User: The target is glyceraldehyde-3-phosphate dehydrogenase from Bacteroidota, possibly just one domain of it.

Target sequence: MKKIAINGFGRIGRAALKIITETADLEVVGINDLMSIENAAYLLKYDSNYGKYEKDVRIEGDTIVVDGKMVKYTSIREIEKLPWKDIKRISL

Starting antibody Fv, with heavy (HC) and light (LC) chains each numbered sequentially: VH: EVQLQESGAELMKPGASVKISCKATGYTSIKYAMEWIKQRPGHSLEWIGEIFPANGKAYYNEKVKGKVTFTADASSNTAYMQLSSLTSEDSAVYYCARRYNSSSYWGQGTTLTVSS VL: DIELTQSPATLSVTPGDSVSLSCRASQSIGKSLHWYQQKSHESPRLLIKYATRLESGIPSRFSGSGSGTDFTLSINSVETEDFGVYFCQQKWKLPYTFGGGTKLDIK

In silico complex, binder last:
Amino acid sequence: MKKIAINGFGRIGRAALKIITETADLEVVGINDLMSIENAAYLLKYDSNYGKYEKDVRIEGDTIVVDGKMVKYTSIREIEKLPWKDIKRISL
Amino acid sequence: EVQLQESGAELMKPGASVKISCKATGYTSIKYAMEWIKQRPGHSLEWIGEIFPANGKAYYNEKVKGKVTFTADASSNTAYMQLSSLTSEDSAVYYCARRYNSSSYWGQGTTLTVSS
Amino acid sequence: DIELTQSPATLSVTPGDSVSLSCRASQSIGKSLHWYQQKSHESPRLLIKYATRLESGIPSRFSGSGSGTDFTLSINSVETEDFGVYFCQQKWKLPYTFGGGTKLDIK
């Protein structure tokens, strides 16, 4: 299981999450973006360009829960301060 | 290899309480929801709820409110479901399942019999 | 709660027949519909996820179709190992719910 963190949660970052969650040996373990977690979850679920996302999306504290997987959400401006040791990063 | 091992069959009296366990092996379980599903004899499957072991947050089907309590022990990769004030309606097989990508992993089931 | 209605309740067939099992939702659930097989004294096994996606290790004679409210599980050329009960499940909205099941029996 390869662990992936996503830096940047715009349209491309959200598309990457959707693809990764359907890939058998990959998992998203972290998301970083300056937008609020509420905006991030809303856009993930209700992006009007691609219709309503089929998976369950919820917020629990500082995590976005996607189809029962807890994904840590951060809003860290400085990339070097991200808490993603030994994790593949996708910066967008 | 992912495995979910449930505790053994239980025979209980009405009014008692019981705690069923589900031990996860082959991965770190704290980041995945653990679901609980009930199946009465001759009936369909009923989703009871789920727990997130990382923070202990649980979601319950409203139909089981006050009957069921979920807990988890992240250090042992074990989830628990406690049923209270048992009645014959609680006699069923109880499954745990890992909540991810439509619950691909299921426990073997725990048979609970409540006899009067 | 979202109600799932499965039909028929029982379907008796001969090995080699092709069959279709229906699941109808009380409101639109997009493609958030999953199909399970349960054999006697066994845990459910996931067959189809998100209406159309075959789970790894499931024979290709199984297929799923539909979206919104009407969903179908198809088995092309039923084999003796396919007899059992089939359940649909929605994971669109809490509480998640299952259909009543379709029993596939040998004729």
């Amino acid at each position: 299981m390869k662990k992936i963190a996503i830096n940047g949660f715009g349209r491309i970052g959200r598309a990457a999450l959707k693809i990764i969650t359907e890939t058998a040996d990959l998992e998203v373990v972290g998301i970083n973006d300056l937008m609020s977690i509420e905006n991030a979850a809303y856009l993930l679920k209700y992006d009007s360009n691609y219709g309503k996302y089929e998976k369950d999306v919820r917020i629990e504290g500082d995590t976005i829960v996607v189809d029962g997987k807890m994904v840590k959400y951060t809003s860290i401006r400085e990339i070097e301060k991200l808490p993603w040791k030994d994790i593949k990063r996708i910066s967008l | 290899e992912v495995q979910l091992q449930e505790s053994g069959a239980e025979l209980m009296k009405p009014g008692a309480s019981v705690k069923i366990s589900c031990k996860a092996t082959g991965y770190t379980s704290i980041k995945y929801a653990m679901e609980w599903i009930k199946q009465r004899p001759g009936h369909s499957l009923e989703w009871i709820g789920e727990i997130f072991p990382a923070n202990g947050k649980a979601y319950y089907n409203e139909k089981v409110k006050g009957k069921v309590t979920f807990t988890a022990d992240a250090s042992s990769n074990t989830a628990y479901m406690q049923l209270s004030s048992l009645t014959s309606e609680d006699s069923a097989v109880y499954y745990c399942a890992r909540r991810y990508n439509s619950s691909s992993y299921w426990g073997q089931g725990t048979t609970l019999t409540v006899s009067s | 709660d979202i109600e799932l209605t499965q039909s028929p309740a029982t379907l008796s067939v001969t090995p080699g027949d092709s069959v279709s099992l229906s699941c109808r939702a009380s409101q639109s659930i997009g493609k958030s519909l999953h199909w399970y097989q349960q054999k006697s004294h066994e845990s459910p096994r996931l067959l189809i996820k998100y209406a159309t996606r075959l789970e790894s290790g499931i024979p290709s004679r199984f297929s799923g179709s539909g979206s919104g409210t009407d969903f179908t599980l198809s088995i092309n050329s039923v084999e003796t190992e396919d007899f059992g009960v089939y359940f649909c499940q929605q994971k669109w909205k809490l509480p998640y719910t299952f259909g009543g099941g379709t029993k596939l029996d040998i004729k």

Advisor: Every structure and outcome here is a computed view of the interface, and none is a laboratory measurement.

User: Is HC Lys31 to Ser favourable or unfavourable for binding?

Advisor: Favourable, by prediction, so this variant becomes the template. In CDR-H1, either residue rests against the target's Lys69 and forms a backbone hydrogen bond with its Met70. Serine may help by removing a positive charge beside Lys69. HC Ser29, Asn55 and Ser102 also gain contacts with target Glu27, Met70 and Glu22, respectively, while HC Tyr59 loses its packing on target Arg58.

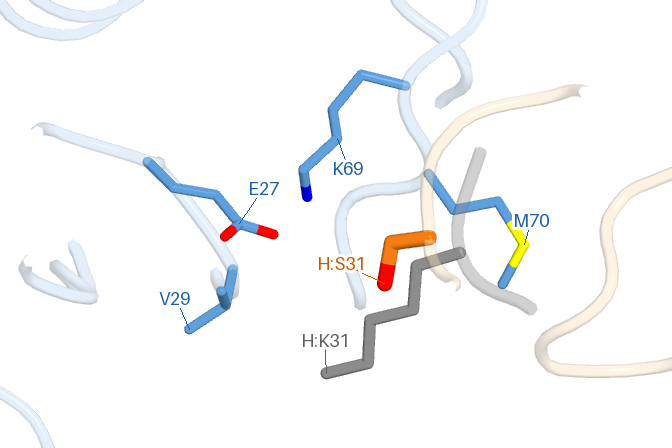
HC Lys31 to Ser, with the old side chain gray, the new one orange and target Glu27, Val29, Lys69 and Met70 blue. These views use one predicted model apiece and draw its polar contacts as dashes; the text goes by what most predictions agree on, which may be fewer bonds.

User: How do you rate HC Lys57 to Arg together with LC Trp92 to Ser?

Advisor: Most likely beneficial in the model, and both mutations join the template. In CDR-H2, the lysine's salt bridge to target Glu60 gives way to a glancing arginine contact. In CDR-L3, tryptophan lies against target Lys45 and Lys52, whereas serine only brushes Asp56. These thinner contacts do not explain the gain, and neither mutation can take the credit alone.

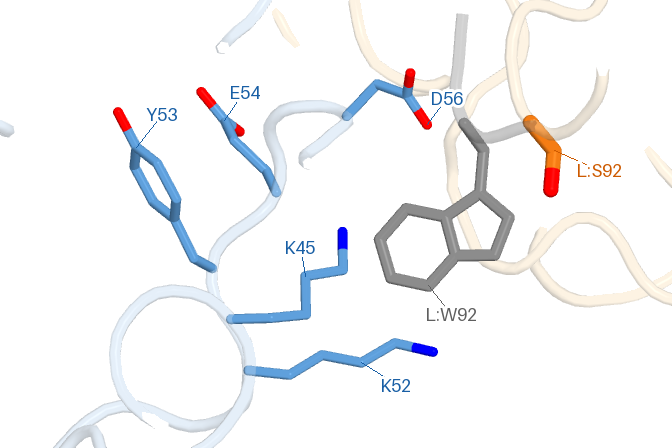
LC Trp92 to Ser, with target Lys45, Lys52, Tyr53, Glu54 and Asp56.

User: How does HC Ile30 to Thr stack up against the template?

Advisor: Behind it on predicted binding. This CDR-H1 isoleucine has no consistent target contact, and threonine just grazes the target's Met70. The pose shifts, however: HC Ser29 loses target Glu27 and HC Asn55 loses Met70, although other contacts form. Isoleucine may support the loop's shape.

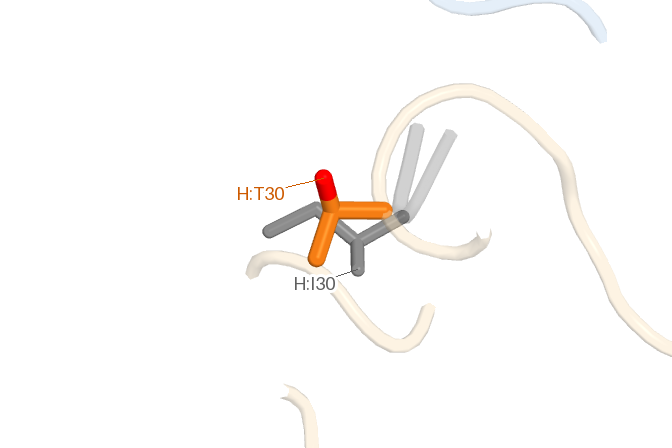
HC Ile30 to Thr, with the old binder overlaid on the new pose and no target residue near enough to draw.

User: How would HC Glu50 to Ala with LC Tyr50 to Asn change engagement with the target?

Advisor: They are predicted to weaken it greatly, leaving no reliable pose. In the template, HC Glu50 in CDR-H2 forms a salt bridge with target Arg58. LC Tyr50 in CDR-L2 lies against target Glu54 and Lys55 and hydrogen-bonds to Asp67. Removing both a charge partner and a broad ring plausibly costs two anchors, but their shares cannot be separated.

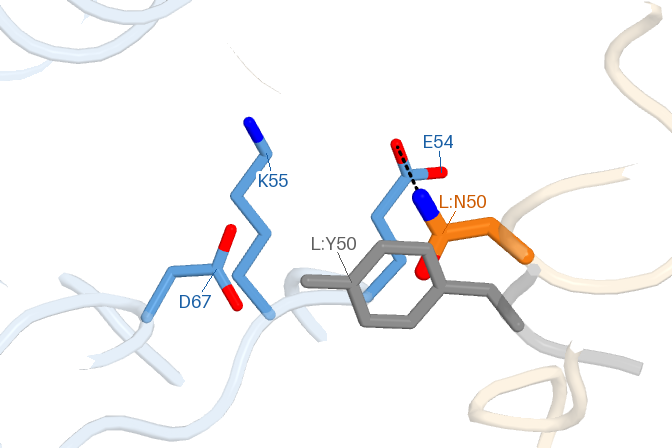
LC Tyr50 to Asn, with target Glu54, Lys55 and Asp67.

User: Does LC Leu94 to His make this a weaker binder?

Advisor: Yes, it is predicted to be weaker. This CDR-L3 leucine sits against Arg58 on a target strand, which histidine hardly reaches. Leucine probably suits the hydrocarbon stretch of arginine better than a polar ring does. HC Ser102 also loses its hydrogen bond to target Glu22.

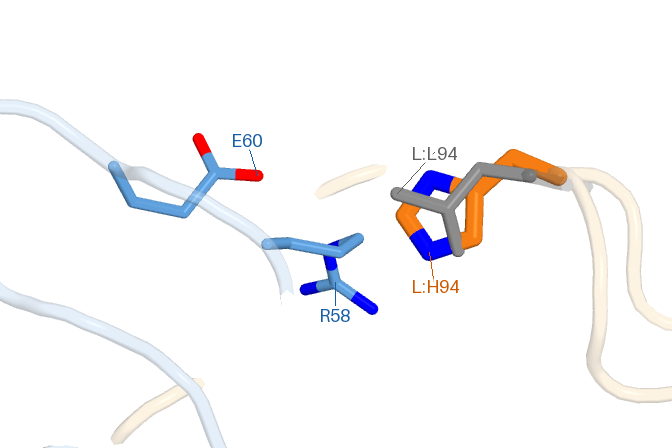
LC Leu94 to His, with target Arg58 and Glu60.

User: Would LC Leu94 to Pro make the binder better?

Advisor: Probably not; the prediction looks worse. Proline is nonpolar, yet it too only skims target Arg58, so leucine's reach and shape seem to matter. With either replacement, HC Tyr59 gains contacts with target Glu60 that fail to compensate.

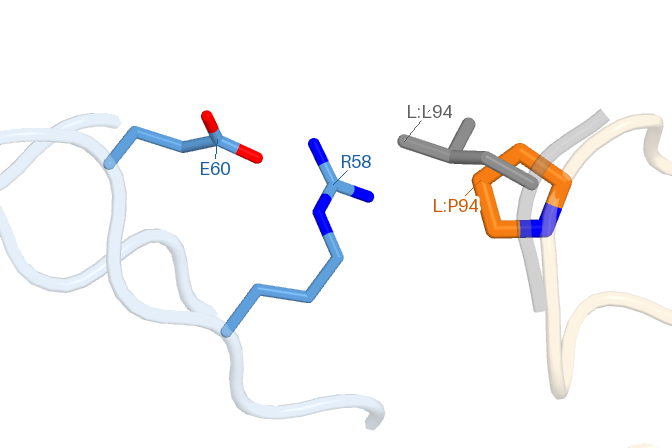
LC Leu94 to Pro, beside target Arg58 and Glu60.

User: Is HC Ser31 to Ile with HC Arg99 to Lys favourable or unfavourable?

Advisor: Strongly unfavourable in the prediction. Isoleucine keeps serine's contacts and adds packing on target Glu27 and Met70. In CDR-H3, lysine retains arginine's packing and salt bridge with target Asp67. HC Ser102 switches its hydrogen bond from target Glu22 to Asp67. These modest changes do not account for so large a drop, and either mutation could be responsible.

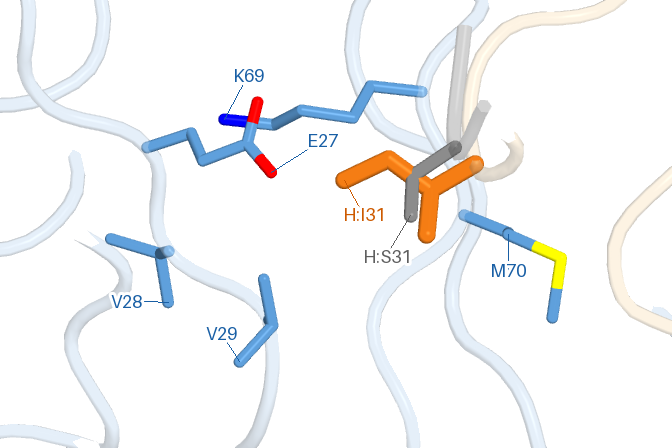
HC Ser31 to Ile, with target Glu27, Val28, Val29, Lys69 and Met70.

User: What is your rating of HC Tyr32 to Asn plus HC Asn55 to Lys?

Advisor: Most likely very harmful, as modelled. HC position 32 in CDR-H1 still meets target Lys69, and HC position 55 in CDR-H2 still meets target Met70. But the new lysine lies near the target's Lys72, and HC Arg99 comes close to its Arg58. Repulsion between like charges and loss of the aromatic ring could both contribute.

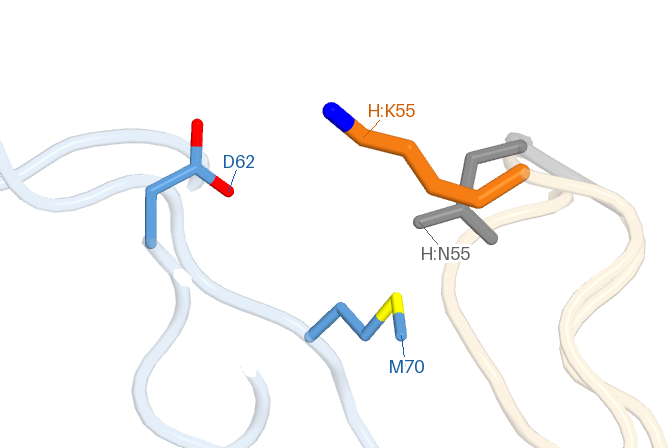
HC Asn55 to Lys, with target Asp62 and Met70.

User: Where does HC Ser29 to Arg stand against the template?

Advisor: Behind it, the model suggests. In CDR-H1, serine's hydrogen bond to target Glu27 becomes a salt bridge, with added packing on Glu27 and Met1. That looks attractive, but HC Ser102 again trades target Glu22 for Asp67. The long side chain may disturb the wider fit, though the contacts do not settle the cause.

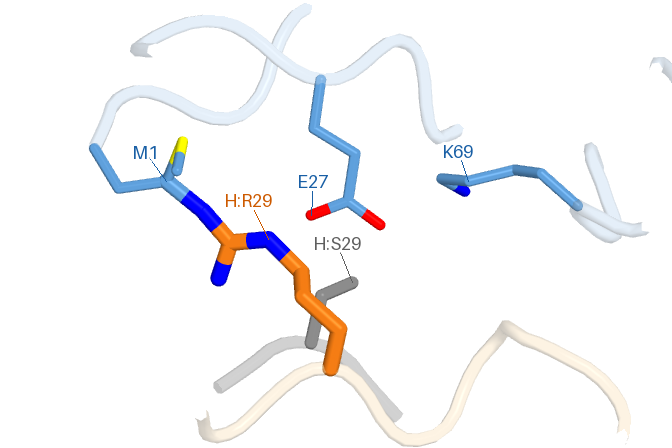
HC Ser29 to Arg, with target Met1, Glu27 and Lys69.

User: What would LC Tyr50 to Trp do to engagement?

Advisor: Predicted engagement is essentially unchanged, so the template keeps tyrosine. Tryptophan still lies against target Glu54 and Lys55. It replaces the hydrogen bond to Asp67 with packing, and hydrogen-bonds to the backbone of Glu54. Either aromatic ring appears able to cover these target loops.

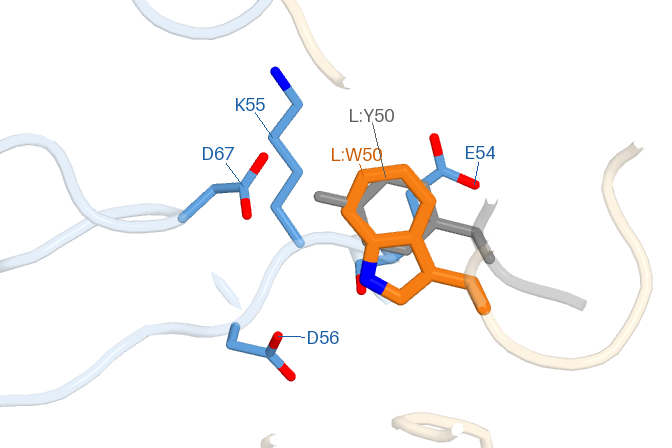
LC Tyr50 to Trp, with target Glu54, Lys55, Asp56 and Asp67.

User: Is the binder weaker with LC Ser92 to Lys?

Advisor: Not weaker, just about equivalent in the prediction, and serine stays. Both residues make only marginal contact with target Asp56. No salt bridge appears, so an opposite charge nearby is evidently not enough.

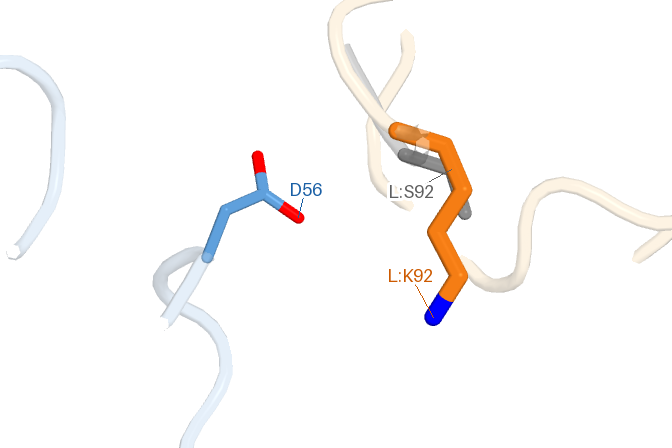
LC Ser92 to Lys, with target Asp56.

User: Would HC Ser31 to Tyr improve the binder?

Advisor: Probably not; predicted binding looks unchanged, and the template keeps serine. Tyrosine preserves the contacts with target Lys69 and Met70 and also reaches Lys3 and Val29. The position evidently has room for a large residue, so serine's advantage over lysine may have more to do with charge than size.

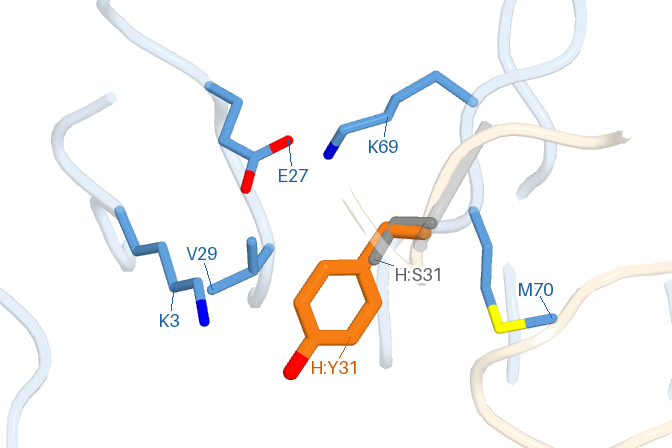
HC Ser31 to Tyr, with target Lys3, Glu27, Val29, Lys69 and Met70.

User: Is HC Tyr100 to Phe favourable or unfavourable?

Advisor: Neither; it is predicted to be neutral, and tyrosine stays. Both rings rest on the target's Met1 from CDR-H3, which suggests that the hydroxyl adds little in this template.

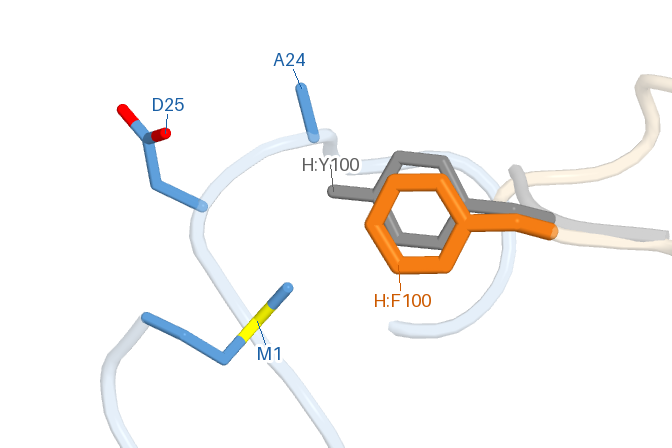
HC Tyr100 to Phe, with target Met1, Ala24 and Asp25.

User: How would you rate HC Asn55 to Gly?

Advisor: Very harmful, most likely, going by the prediction. Asparagine sits against target Met70, while glycine has no lasting contact. HC Ser29 also loses target Glu27, and HC Tyr100 loses Met1, despite new contacts elsewhere. Removing the side chain may both uncover Met70 and loosen CDR-H2.

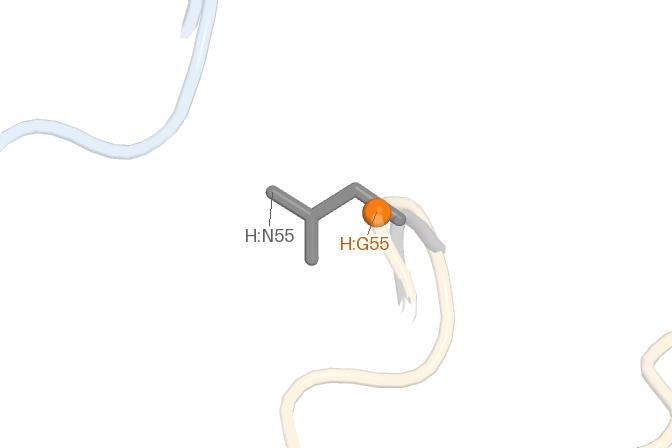
HC Asn55 to Gly, with the old binder overlaid on the new pose and no target residue within drawing range.

User: How does HC Tyr27 to Phe with HC Arg57 to Lys compare with the template?

Advisor: It falls behind in predicted binding. In CDR-H1, tyrosine's faint contact with target Met1 disappears with phenylalanine. Lysine regains its salt bridge with target Glu60, and the light chain adds hydrogen bonds to target Lys55 and Asp56. Those gains leave the decline unexplained, and it cannot be pinned on either mutation.

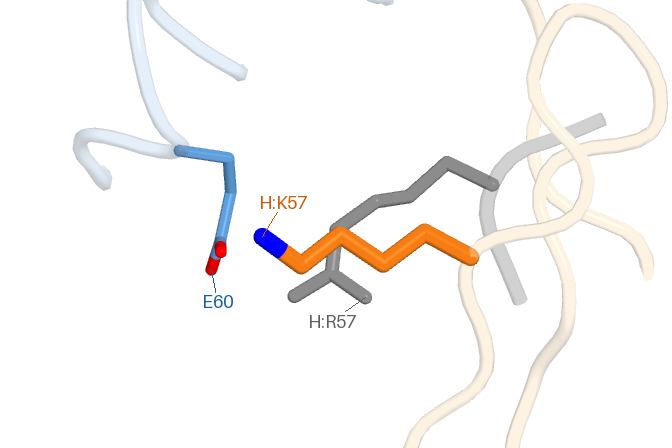
HC Arg57 to Lys, with target Glu60.

User: How would HC Tyr32 to Pro affect engagement?

Advisor: It weakens modelled engagement. Proline still touches target Lys69, but HC Ser102 loses its hydrogen bond to target Glu22. Proline restricts the backbone and lacks a broad face to lay along lysine. Both variants that remove this ring fare worse, which is consistent with a role for it.

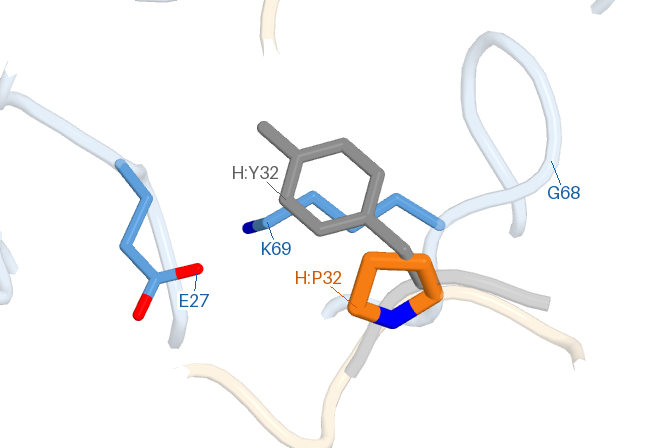
HC Tyr32 to Pro, with target Glu27, Gly68 and Lys69.

User: Do HC Ala33 to Leu and HC Ala54 to Gly make a weaker binder?

Advisor: Yes, weaker by prediction. In CDR-H1, leucine keeps alanine's backbone hydrogen bond to target Gly68 and adds packing there. In CDR-H2, glycine gives up a slight contact with target Met70. HC Ser29 and Asn55 also lose their holds on target Glu27 and Met70. Extra bulk in one loop or extra flexibility in the other could be the cause.

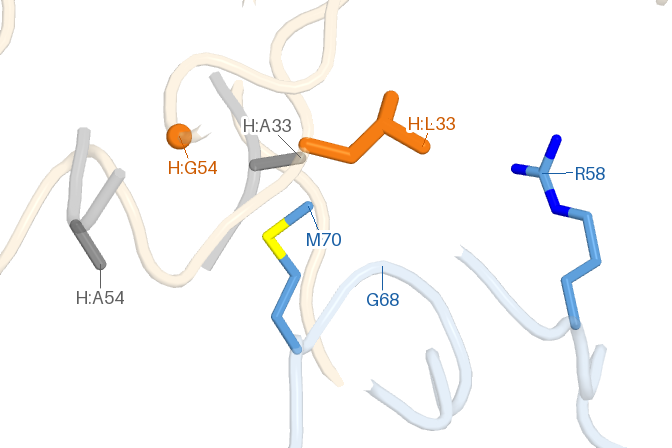
HC Ala33 to Leu and HC Ala54 to Gly, with target Arg58, Gly68 and Met70.

User: Would LC Lys91 to Leu make the binder better?

Advisor: Probably yes, according to the prediction, and it joins the template. Both residues scarcely reach target Asp56 from CDR-L3, so the effect seems indirect. HC Ala33 and Phe52 now pack against target Gly68, and HC Tyr100 hydrogen-bonds to the backbone of target Asp25. An uncharged residue here may help the heavy-chain loops settle.

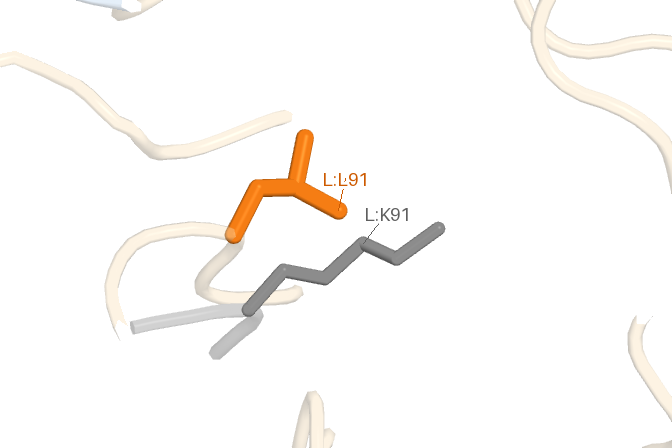
LC Lys91 to Leu, with no target residue close enough to draw.

User: Which design is best overall?

Advisor: That last variant, carrying HC Lys31 to Ser, HC Lys57 to Arg, LC Lys91 to Leu and LC Trp92 to Ser. It is predicted to bind far better than the start, with a confidently modelled interface.

Final sequence: VH: EVQLQESGAELMKPGASVKISCKATGYTSISYAMEWIKQRPGHSLEWIGEIFPANGRAYYNEKVKGKVTFTADASSNTAYMQLSSLTSEDSAVYYCARRYNSSSYWGQGTTLTVSS VL: DIELTQSPATLSVTPGDSVSLSCRASQSIGKSLHWYQQKSHESPRLLIKYATRLESGIPSRFSGSGSGTDFTLSINSVETEDFGVYFCQQLSKLPYTFGGGTKLDIK

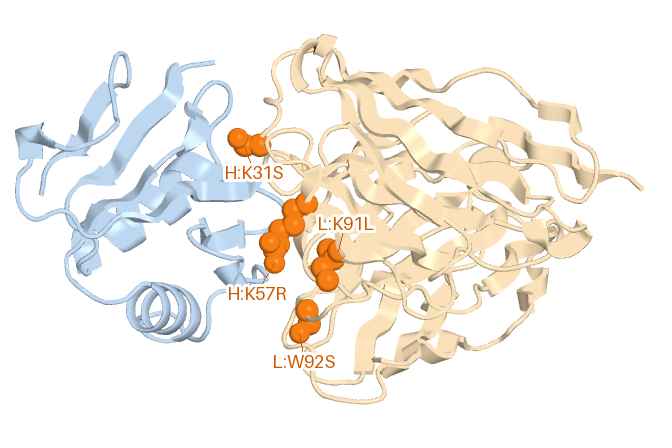
The final complex, with the target pale blue, the binder pale orange and the side chains that differ from the start as orange spheres.

User: What does this target want from a binder?

Advisor: The predictions favour a close fit along target Gly68, Lys69 and Met70. HC positions 31 and 33 supply backbone hydrogen bonds, with uncharged serine or tyrosine at 31 and alanine at 33. The rings of HC Tyr32 and Phe52, along with HC Asn55, pack against this stretch. Nearby, HC Ser29 suits target Glu27, and an aromatic at HC position 100 covers Met1.

Around that core, the best model pairs opposite charges: HC Glu50 with target Arg58, HC Arg57 with Glu60, HC Arg99 with Asp67, and LC Arg53 with Glu22 and Glu54, though none is tested alone. HC Ser102 also hydrogen-bonds to target Glu22, a bond that several poorer variants lose. The light chain does best with a large aromatic at 50 and leucine at 91 and 94, while serine and lysine serve equally at 92.

The predictions argue against glycine at HC 55, proline at HC 32, arginine at HC 29, threonine at HC 30, and histidine or proline at LC 94. Positive charge beside the target's lysines also looks risky. They favour preserving the fit of the whole interface over adding a contact at any one position.